The binder covered a surface of β-strands, flanked by loops and a short helix, on a TFIIS-type domain-containing protein from Acidobacteriaceae. The binding effects described here are plausible, but they and the structures were computed, not measured.

Target sequence: MSGGGGLTVDERAFYKESETTKPIQLNCPFCRTVDNYDLRWLVRTKIPNLPRHADERDRAKFAKAQSYMVLLDDKAMCKNMRCRKRFDVSGVKTTAFI

Starting binder: SIDELERILEDPANGPLGEDENAEIYSRAMSRLLPLFHEYQQEMEGRPETRRERRIVRRARRAIRRYARQRRRNQ

Structure prediction before any mutation:
Amino acid sequence: MSGGGGLTVDERAFYKESETTKPIQLNCPFCRTVDNYDLRWLVRTKIPNLPRHADERDRAKFAKAQSYMVLLDDKAMCKNMRCRKRFDVSGVKTTAFI
Amino acid sequence: SIDELERILEDPANGPLGEDENAEIYSRAMSRLLPLFHEYQQEMEGRPETRRERRIVRRARRAIRRYARQRRRNQ
Repeated sequence: MSGGGGLTVDERAFYKESETTKPIQLNCPFCRTVDNYDLRWLVRTKIPNLPRHADERDRAKFAKAQSYMVLLDDKAMCKNMRCRKRFDVSGVKTTAFI
Repeated sequence: SIDELERILEDPANGPLGEDENAEIYSRAMSRLLPLFHEYQQEMEGRPETRRERRIVRRARRAIRRYARQRRRNQ
């Protein structure tokens, strides 16, 4: 849940951001072929240590922070050469802890 | 919560989320949006969404995709 009740703490400082691709199984709604698709995720990786000057409120929030990722792609192009239609990515998790 | 997500998306102080001209404001708004979005999705796992919730989630995902696109351009 949200941490303290005070002023906003900038969580960007707890993470390094990157992008990655991961395979996910999708069913094309047009031709019904099931295949794996490499979809992009925005990744927030918890840094190993806060800077030495971080205060105790920041350290408490950091201790609870976890690495996570968020799915970026919302459409895919069917891999079946006889179809190749774009379809909505659905029925899959859009966030995950790492 | 979904209400918190909506507040960030609707807040005029955050500007039009997804617009390139306001990169710093957008980055700051995303620092609040991303953890709330992740928290909401974890809470809602396996539960059907209402029509309102689906709309808000779509707006949030669109804003997040625009943020990621902007990051790629600025690297």

The binder's second and third helices lay across a nonpolar target patch of Leu42, Val70 and Leu72, bordered by charged side chains. Each step mutated the best design so far, and only predicted improvements were carried forward.

## Step 1

The mutations p.Arg65Phe/p.Tyr67Ala changed the third helix. Arg65 had touched target Leu72 and formed a salt bridge with Asp74, while Tyr67 had met target Leu42 and hydrogen-bonded to Glu17. With both in place, predicted affinity was lower. The variant could not be placed reliably, perhaps because neither replacement could bond to those acids.

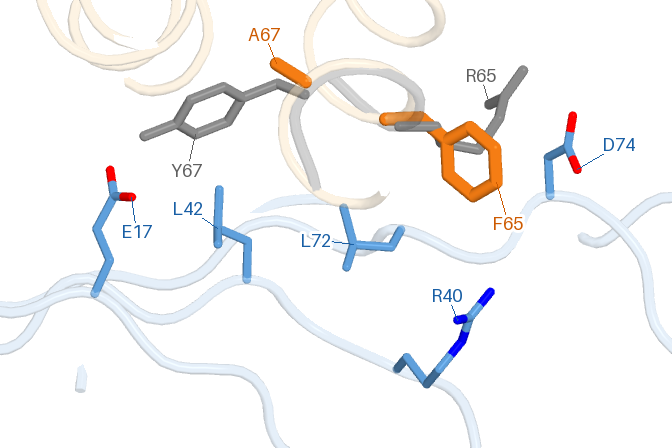
p.Arg65Phe/p.Tyr67Ala laid onto the earlier pose, with old side chains gray, new ones orange, and target residues including Glu17 and Asp74 blue. Only one of the repeated predictions is pictured each time, with dashes for its possible hydrogen bonds; some don't hold up in repeat predictions, and the text doesn't count them.

## Step 2

In p.Phe37His/p.Glu39Pro, second-helix Phe37 had rested on target Val70 and Thr95, whereas Glu39 had no lasting contact. Next to the starting design, the variant was predicted to bind far worse. Its position was uncertain. Histidine is more polar than phenylalanine and proline disrupts helices, so either could have contributed.

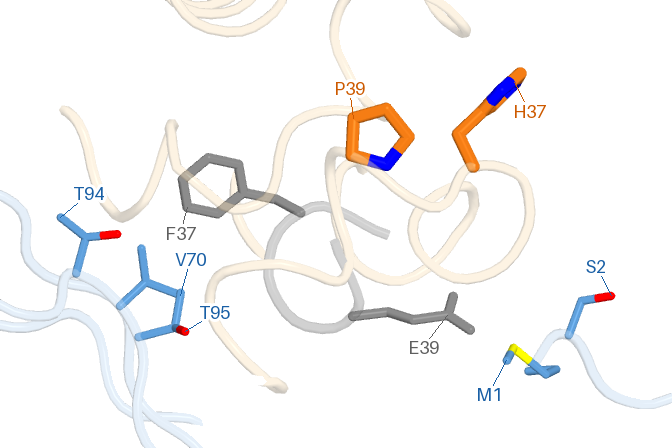
p.Phe37His/p.Glu39Pro laid onto the earlier pose, near target Val70 and Thr95.

## Step 3

The pair p.Phe37Val/p.Ala68Gln altered the same ring and the third-helix alanine beside target Leu72. Modelled affinity sank far below the best design so far. No dependable complex emerged. Valine may have left a gap, while glutamine may have crowded a close approach.

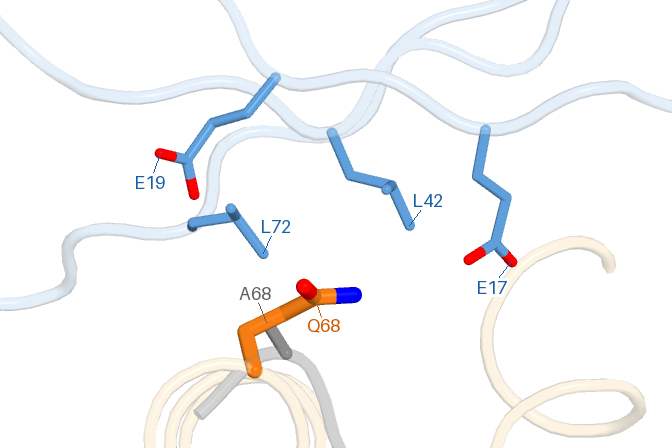
p.Ala68Gln near target Leu42 and Leu72.

## Step 4

With p.Glu39Leu/p.Gln41Lys, noncontacting Glu39 changed alongside Gln41, which had hydrogen-bonded to target Thr94 and touched Thr95. Once both were present, computed affinity was much lower. The binding arrangement was unresolved, though lysine's charge may have suited the neutral threonines poorly.

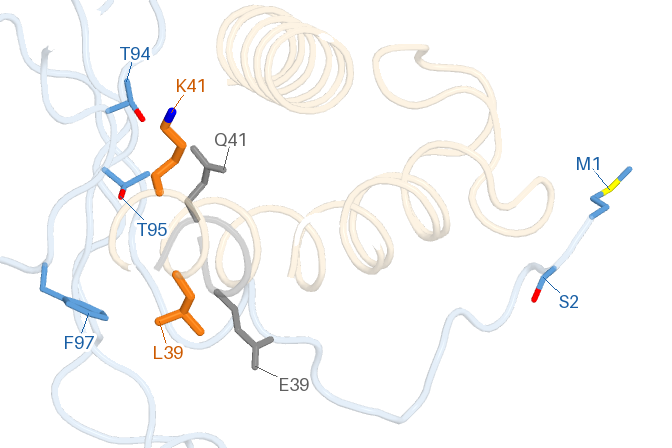
p.Glu39Leu/p.Gln41Lys with target Thr94, Thr95 and Phe97.

## Step 5

The mutations p.Arg61Lys/p.Arg71Ile replaced third-helix arginines. Arg61 had touched target Thr94 and bonded to the Asp73 backbone, and Arg71 had held target Glu17 by its side chain and backbone. Against the starting design, predicted binding was far worse. No trustworthy placement was found. Lysine keeps the charge but lacks arginine's reach and broad hydrogen-bonding tip, which may have mattered at position 61.

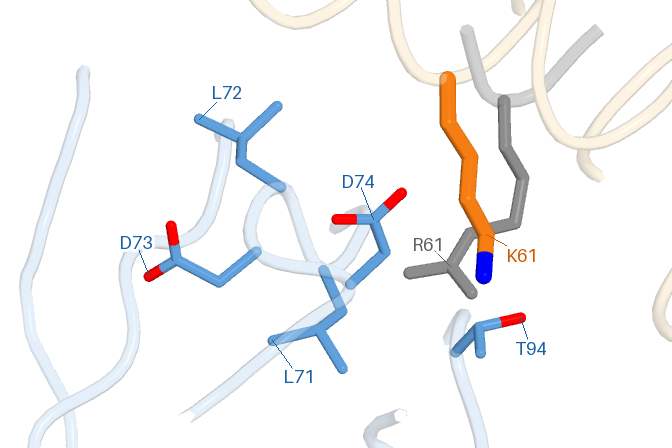
p.Arg61Lys beside target Asp73, Asp74 and Thr94.

## Step 6

Before p.Ser31Tyr/p.Arg72Ser, Ser31 had sat against target Arg12, and Arg72 had paired with target Glu19 near the like-charged Arg40. The variant's expected affinity fell far below the best design so far. Its orientation was doubtful, possibly reflecting crowding by tyrosine or the missing salt bridge.

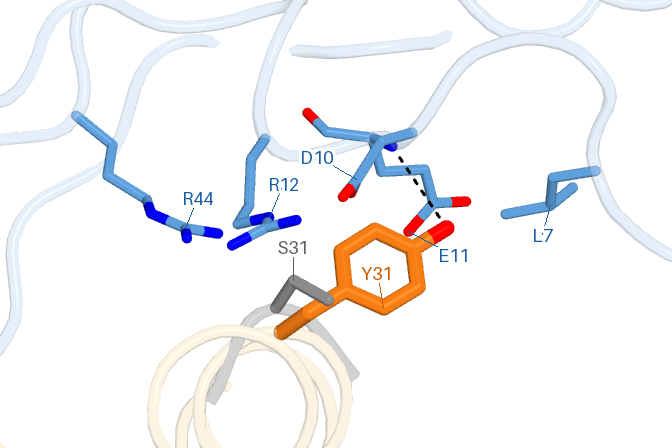
p.Ser31Tyr near target Glu11, Arg12 and Arg44.

## Step 7

The pair p.Phe37Ile/p.Glu39Tyr replaced the ring on target Val70 and Thr95 and the noncontacting glutamate. With these mutations, predicted affinity was lower. Ile37 kept Thr95 but lost Val70, and Tyr39 found no stable partner. Binder Leu34 gained target Tyr68 and Val70, while binder Ser27 lost its bond to target Arg12. The helix may have shifted around the smaller side chain.

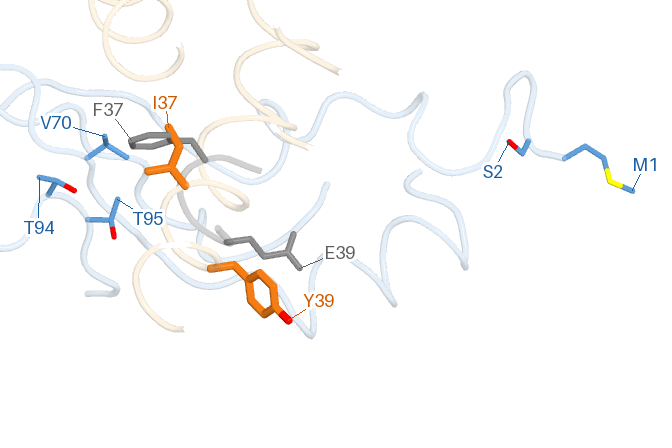
p.Phe37Ile/p.Glu39Tyr with target Val70, Thr94 and Thr95.

## Step 8

In p.Arg28Glu/p.Leu34Ser, second-helix Arg28 had only grazed target Arg12, while Leu34 had nestled against target Leu42 and Arg44. Next to the starting design, modelled binding was far worse. The complex was poorly defined. Serine would plausibly have left the nonpolar patch uncovered, although the charge reversal could also have hurt.

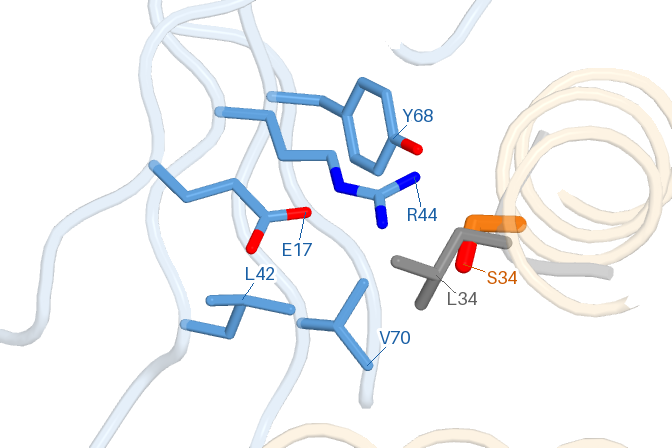
p.Leu34Ser facing target Leu42 and Arg44.

## Step 9

The mutations p.Ser27Ala/p.Ala68His changed a serine hydrogen-bonded to target Arg12 and the alanine against target Leu72. Computed affinity dropped far below the best design so far. No placement was convincing. Alanine could not keep the serine's bond, and histidine may have been too bulky for position 68.

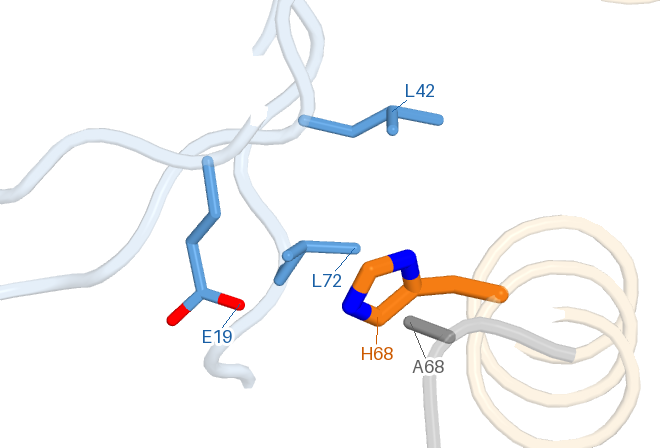
p.Ala68His near target Glu19, Leu42 and Leu72.

## Step 10

In p.His38Tyr/p.Glu39Leu, second-helix His38 had fitted among target Tyr68, Thr95 and Phe97, with its neighbor Glu39 making no regular contact. After these changes, predicted affinity was much lower. The fit was unresolved. Tyrosine may have overfilled the site, but Leu39, shared with step 4, could not be excluded as a cause.

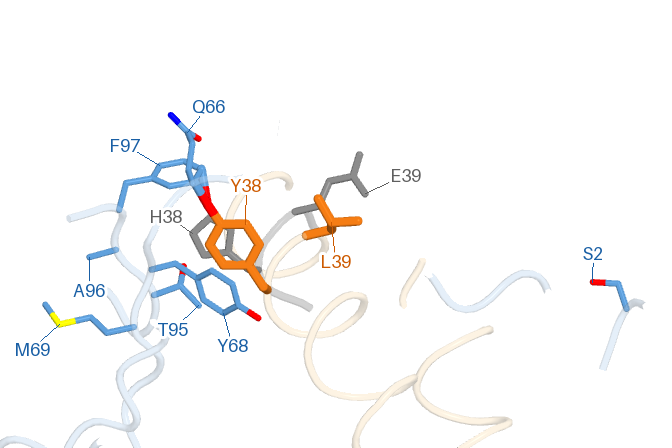
p.His38Tyr/p.Glu39Leu with target Tyr68, Thr95 and Phe97.

## Step 11

The pair p.Arg28Tyr/p.Ile64Val altered the arginine that brushed target Arg12 and the third-helix isoleucine on target Val70. Compared with the starting design, the variant was expected to bind far worse. It had no reliable position. Valine may have loosened the nonpolar contact, though the effect of Tyr28 was unknown.

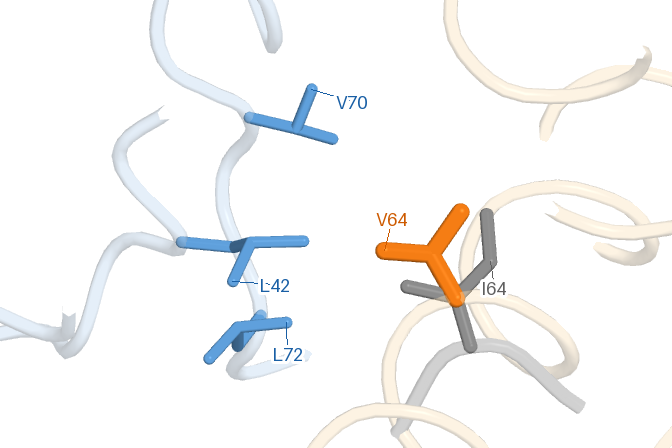
p.Ile64Val facing target Leu42, Val70 and Leu72.

## Step 12

With p.Asp20Gly/p.Phe37Tyr, a loop aspartate lacking persistent contacts changed together with the ring on target Val70 and Thr95. Predicted affinity rose above the best design so far, and both mutations were kept. Tyr37 preserved those contacts and added a hydrogen bond to target Thr94, although binder Arg28 now neared the like-charged target Arg12. The added hydroxyl offered a likely explanation, but Gly20, still without a partner, may have helped indirectly.

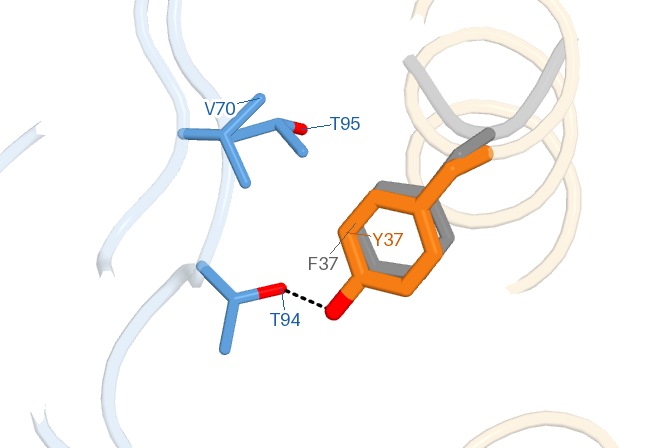
p.Phe37Tyr with target Val70, Thr94 and Thr95.

## Step 13

The mutations p.Ser31Asp/p.Tyr37Asn replaced the serine against target Arg12 and the newly installed tyrosine. With both present, modelled affinity was lower. Asp31 met target Glu11, bonded to the Arg12 backbone and formed a salt bridge with Arg44, but Asn37 scarcely reached target Thr95. Binder His38 also left target Tyr68. Losing the ring may have outweighed the new polar contacts.

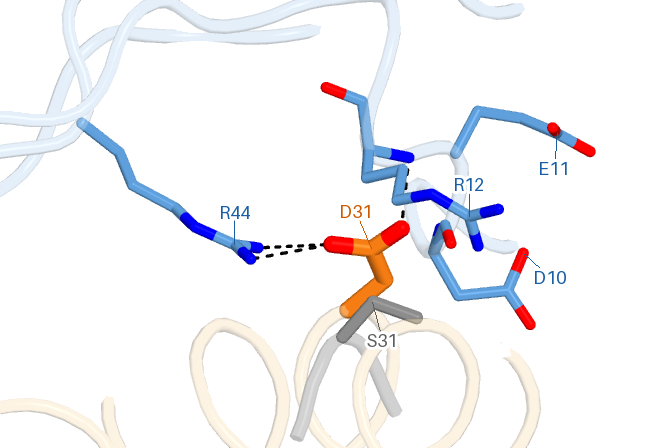
p.Ser31Asp among target Glu11, Arg12 and Arg44.

## Step 14

Before p.Glu45Gln/p.Arg61Val, loop residue Glu45 had paired with target Lys93, and Arg61 had bonded to the target backbone from Leu71 to Asp73. Next to the step 12 design, predicted binding was far worse. Gln45 had no lasting contact, Val61 merely touched target Asp74, and Tyr37 lost its bond to target Thr94. Removing these polar anchors probably loosened this end of the interface.

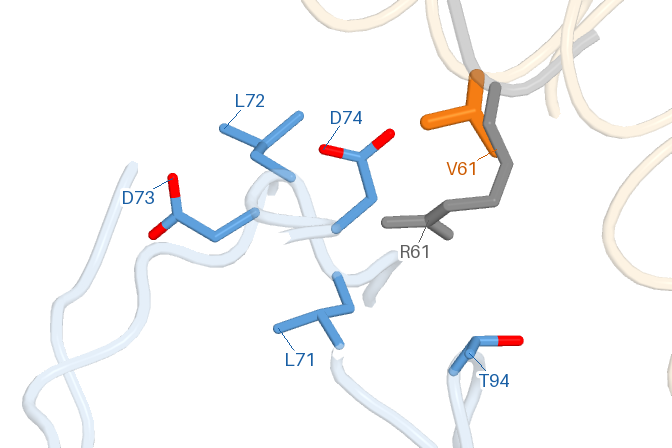
p.Arg61Val beside target Leu71, Leu72, Asp73 and Asp74.

## Step 15

In p.Ser27Glu/p.Pro35Asn, second-helix Ser27 had by then only skimmed target Arg12, and Pro35 had leaned on target Glu11. Computed affinity climbed far above the best design so far, and both mutations were carried forward.

Glu27 formed a salt bridge with Arg12, and Asn35 hydrogen-bonded to target Glu11, Arg44 and Tyr68. Binder Arg28 paired with target Asp10 and binder Ser31 bonded to target Arg44, though Arg61 lost its bond to the target Asp73 backbone. An amide both donates and accepts hydrogen bonds, which likely suited this mixed polar site. Removing proline may also have steadied the helix.

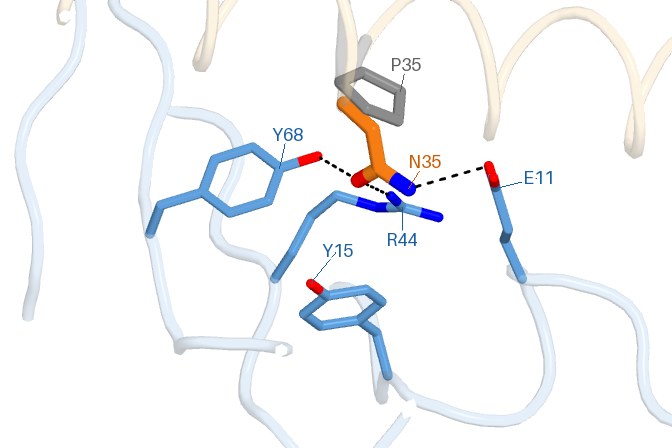
p.Pro35Asn among target Glu11, Arg44 and Tyr68.

## Step 16

The pair p.Glu27Ser/p.Arg71Leu changed residues that had formed salt bridges with target Arg12 and Glu17, respectively. Once both were introduced, predicted affinity was essentially unchanged, so neither was kept. Ser27 hydrogen-bonded to Arg12, and Leu71 still touched Glu17. Those salt bridges appeared dispensable here, pointing toward Asn35 in step 15 without isolating it.

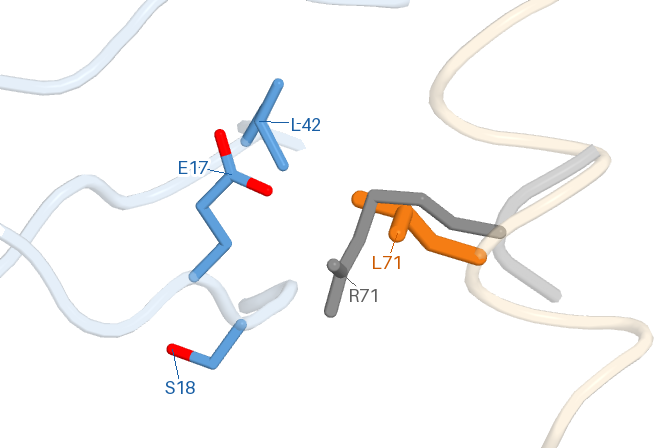
p.Arg71Leu beside target Glu17, Ser18 and Leu42.

## Step 17

The mutations p.Glu27Asn/p.Arg71Lys revisited the partners of target Arg12 and Glu17. Next to the step 15 design, the variant was modelled to bind about equally well and was not retained. Asn27 stayed against Arg12, while Lys71 kept the Glu17 salt bridge without the backbone bond. Both positions seemed tolerant in this background.

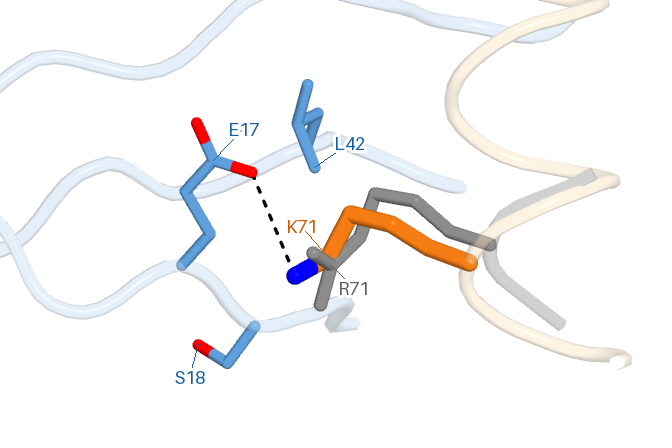
p.Arg71Lys near target Glu17 and Ser18.

## Step 18

In p.Leu34Asn/p.Tyr37Leu, Leu34 had covered target Leu42 and Arg44, its backbone bonding to target Tyr68. Tyr37 had spanned target Val70, Thr94 and Thr95. Expected affinity sank far below the best design so far. The variant could not be positioned with confidence, plausibly because the interface's center had lost both a nonpolar side chain and a ring.

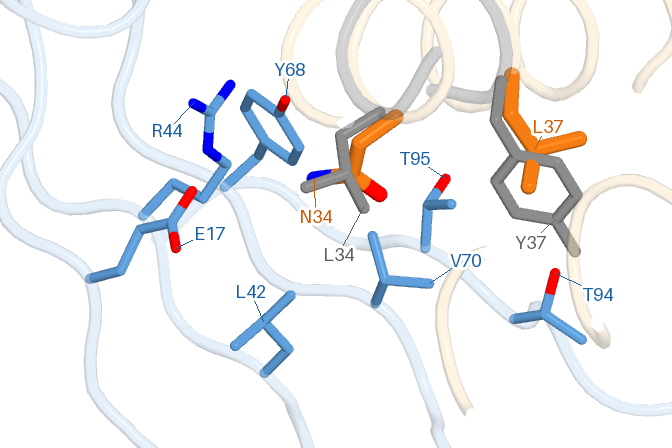
p.Leu34Asn/p.Tyr37Leu laid onto the earlier pose, with target Leu42, Val70 and Thr95.

## Step 19

The pair p.Gln41Ser/p.Ala68Arg altered residues touching target Thr95 and Leu72, respectively. With these in the sequence, predicted affinity was much lower. Ser41 kept Thr95, and Arg68 lay against target Leu42 and Leu72, forming salt bridges with Glu17 and Glu19. However, binder Glu27, Leu34 and Arg61 lost bonds to target Arg12, Tyr68 and Asp74, respectively. The bulky arginine may have displaced the binder, consistent with the other enlargements at position 68.

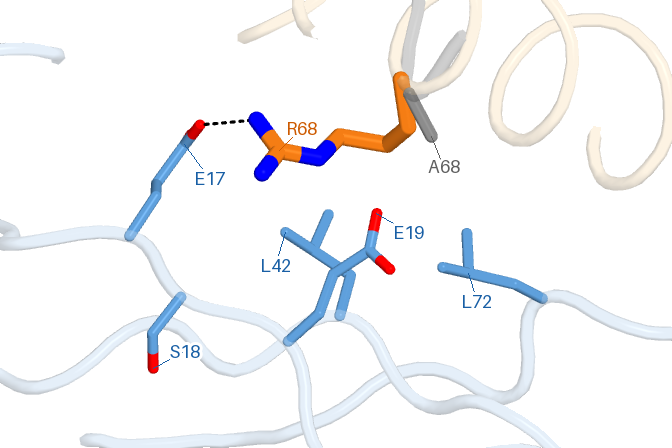
p.Ala68Arg among target Glu17, Glu19, Leu42 and Leu72.

## What the predictions favored

The best design overall came from step 15. It carried p.Asp20Gly/p.Ser27Glu/p.Pro35Asn/p.Phe37Tyr, had a confidently modelled interface, and was predicted to bind far better than the start.

Final binder: SIDELERILEDPANGPLGEGENAEIYERAMSRLLNLYHEYQQEMEGRPETRRERRIVRRARRAIRRYARQRRRNQ

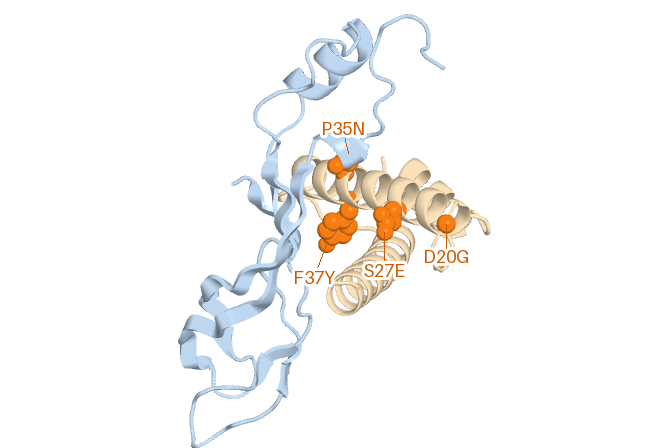
The final complex, with the target pale blue, the binder pale orange, and side chains differing from the start as orange spheres.

Because mutations came in pairs, individual preferences remained inferences. The predictions favored nonpolar Leu34 and Ile64 over target Leu42 and Val70, small Ala68 against target Leu72, and His38 among target Tyr68, Thr95 and Phe97. Position 37 appeared to need a large aromatic ring, preferably tyrosine reaching target Thr94.

Around that center, they favored matched polar groups: Asn35 and small Ser31 near target Arg44, Gln41 at target Thr95, Glu45 opposite target Lys93, Arg61 and Arg65 by target Asp74, and Tyr67 and Arg72 toward target Glu17 and Glu19. Position 27 accepted glutamate, serine or asparagine, and position 71 accepted arginine, leucine or lysine.

The changes to avoid, on these predictions, were shrinking the central nonpolar side chains or making them polar, enlarging position 68, and replacing Arg61. Added salt bridges did not rescue variants that also disturbed the central fit.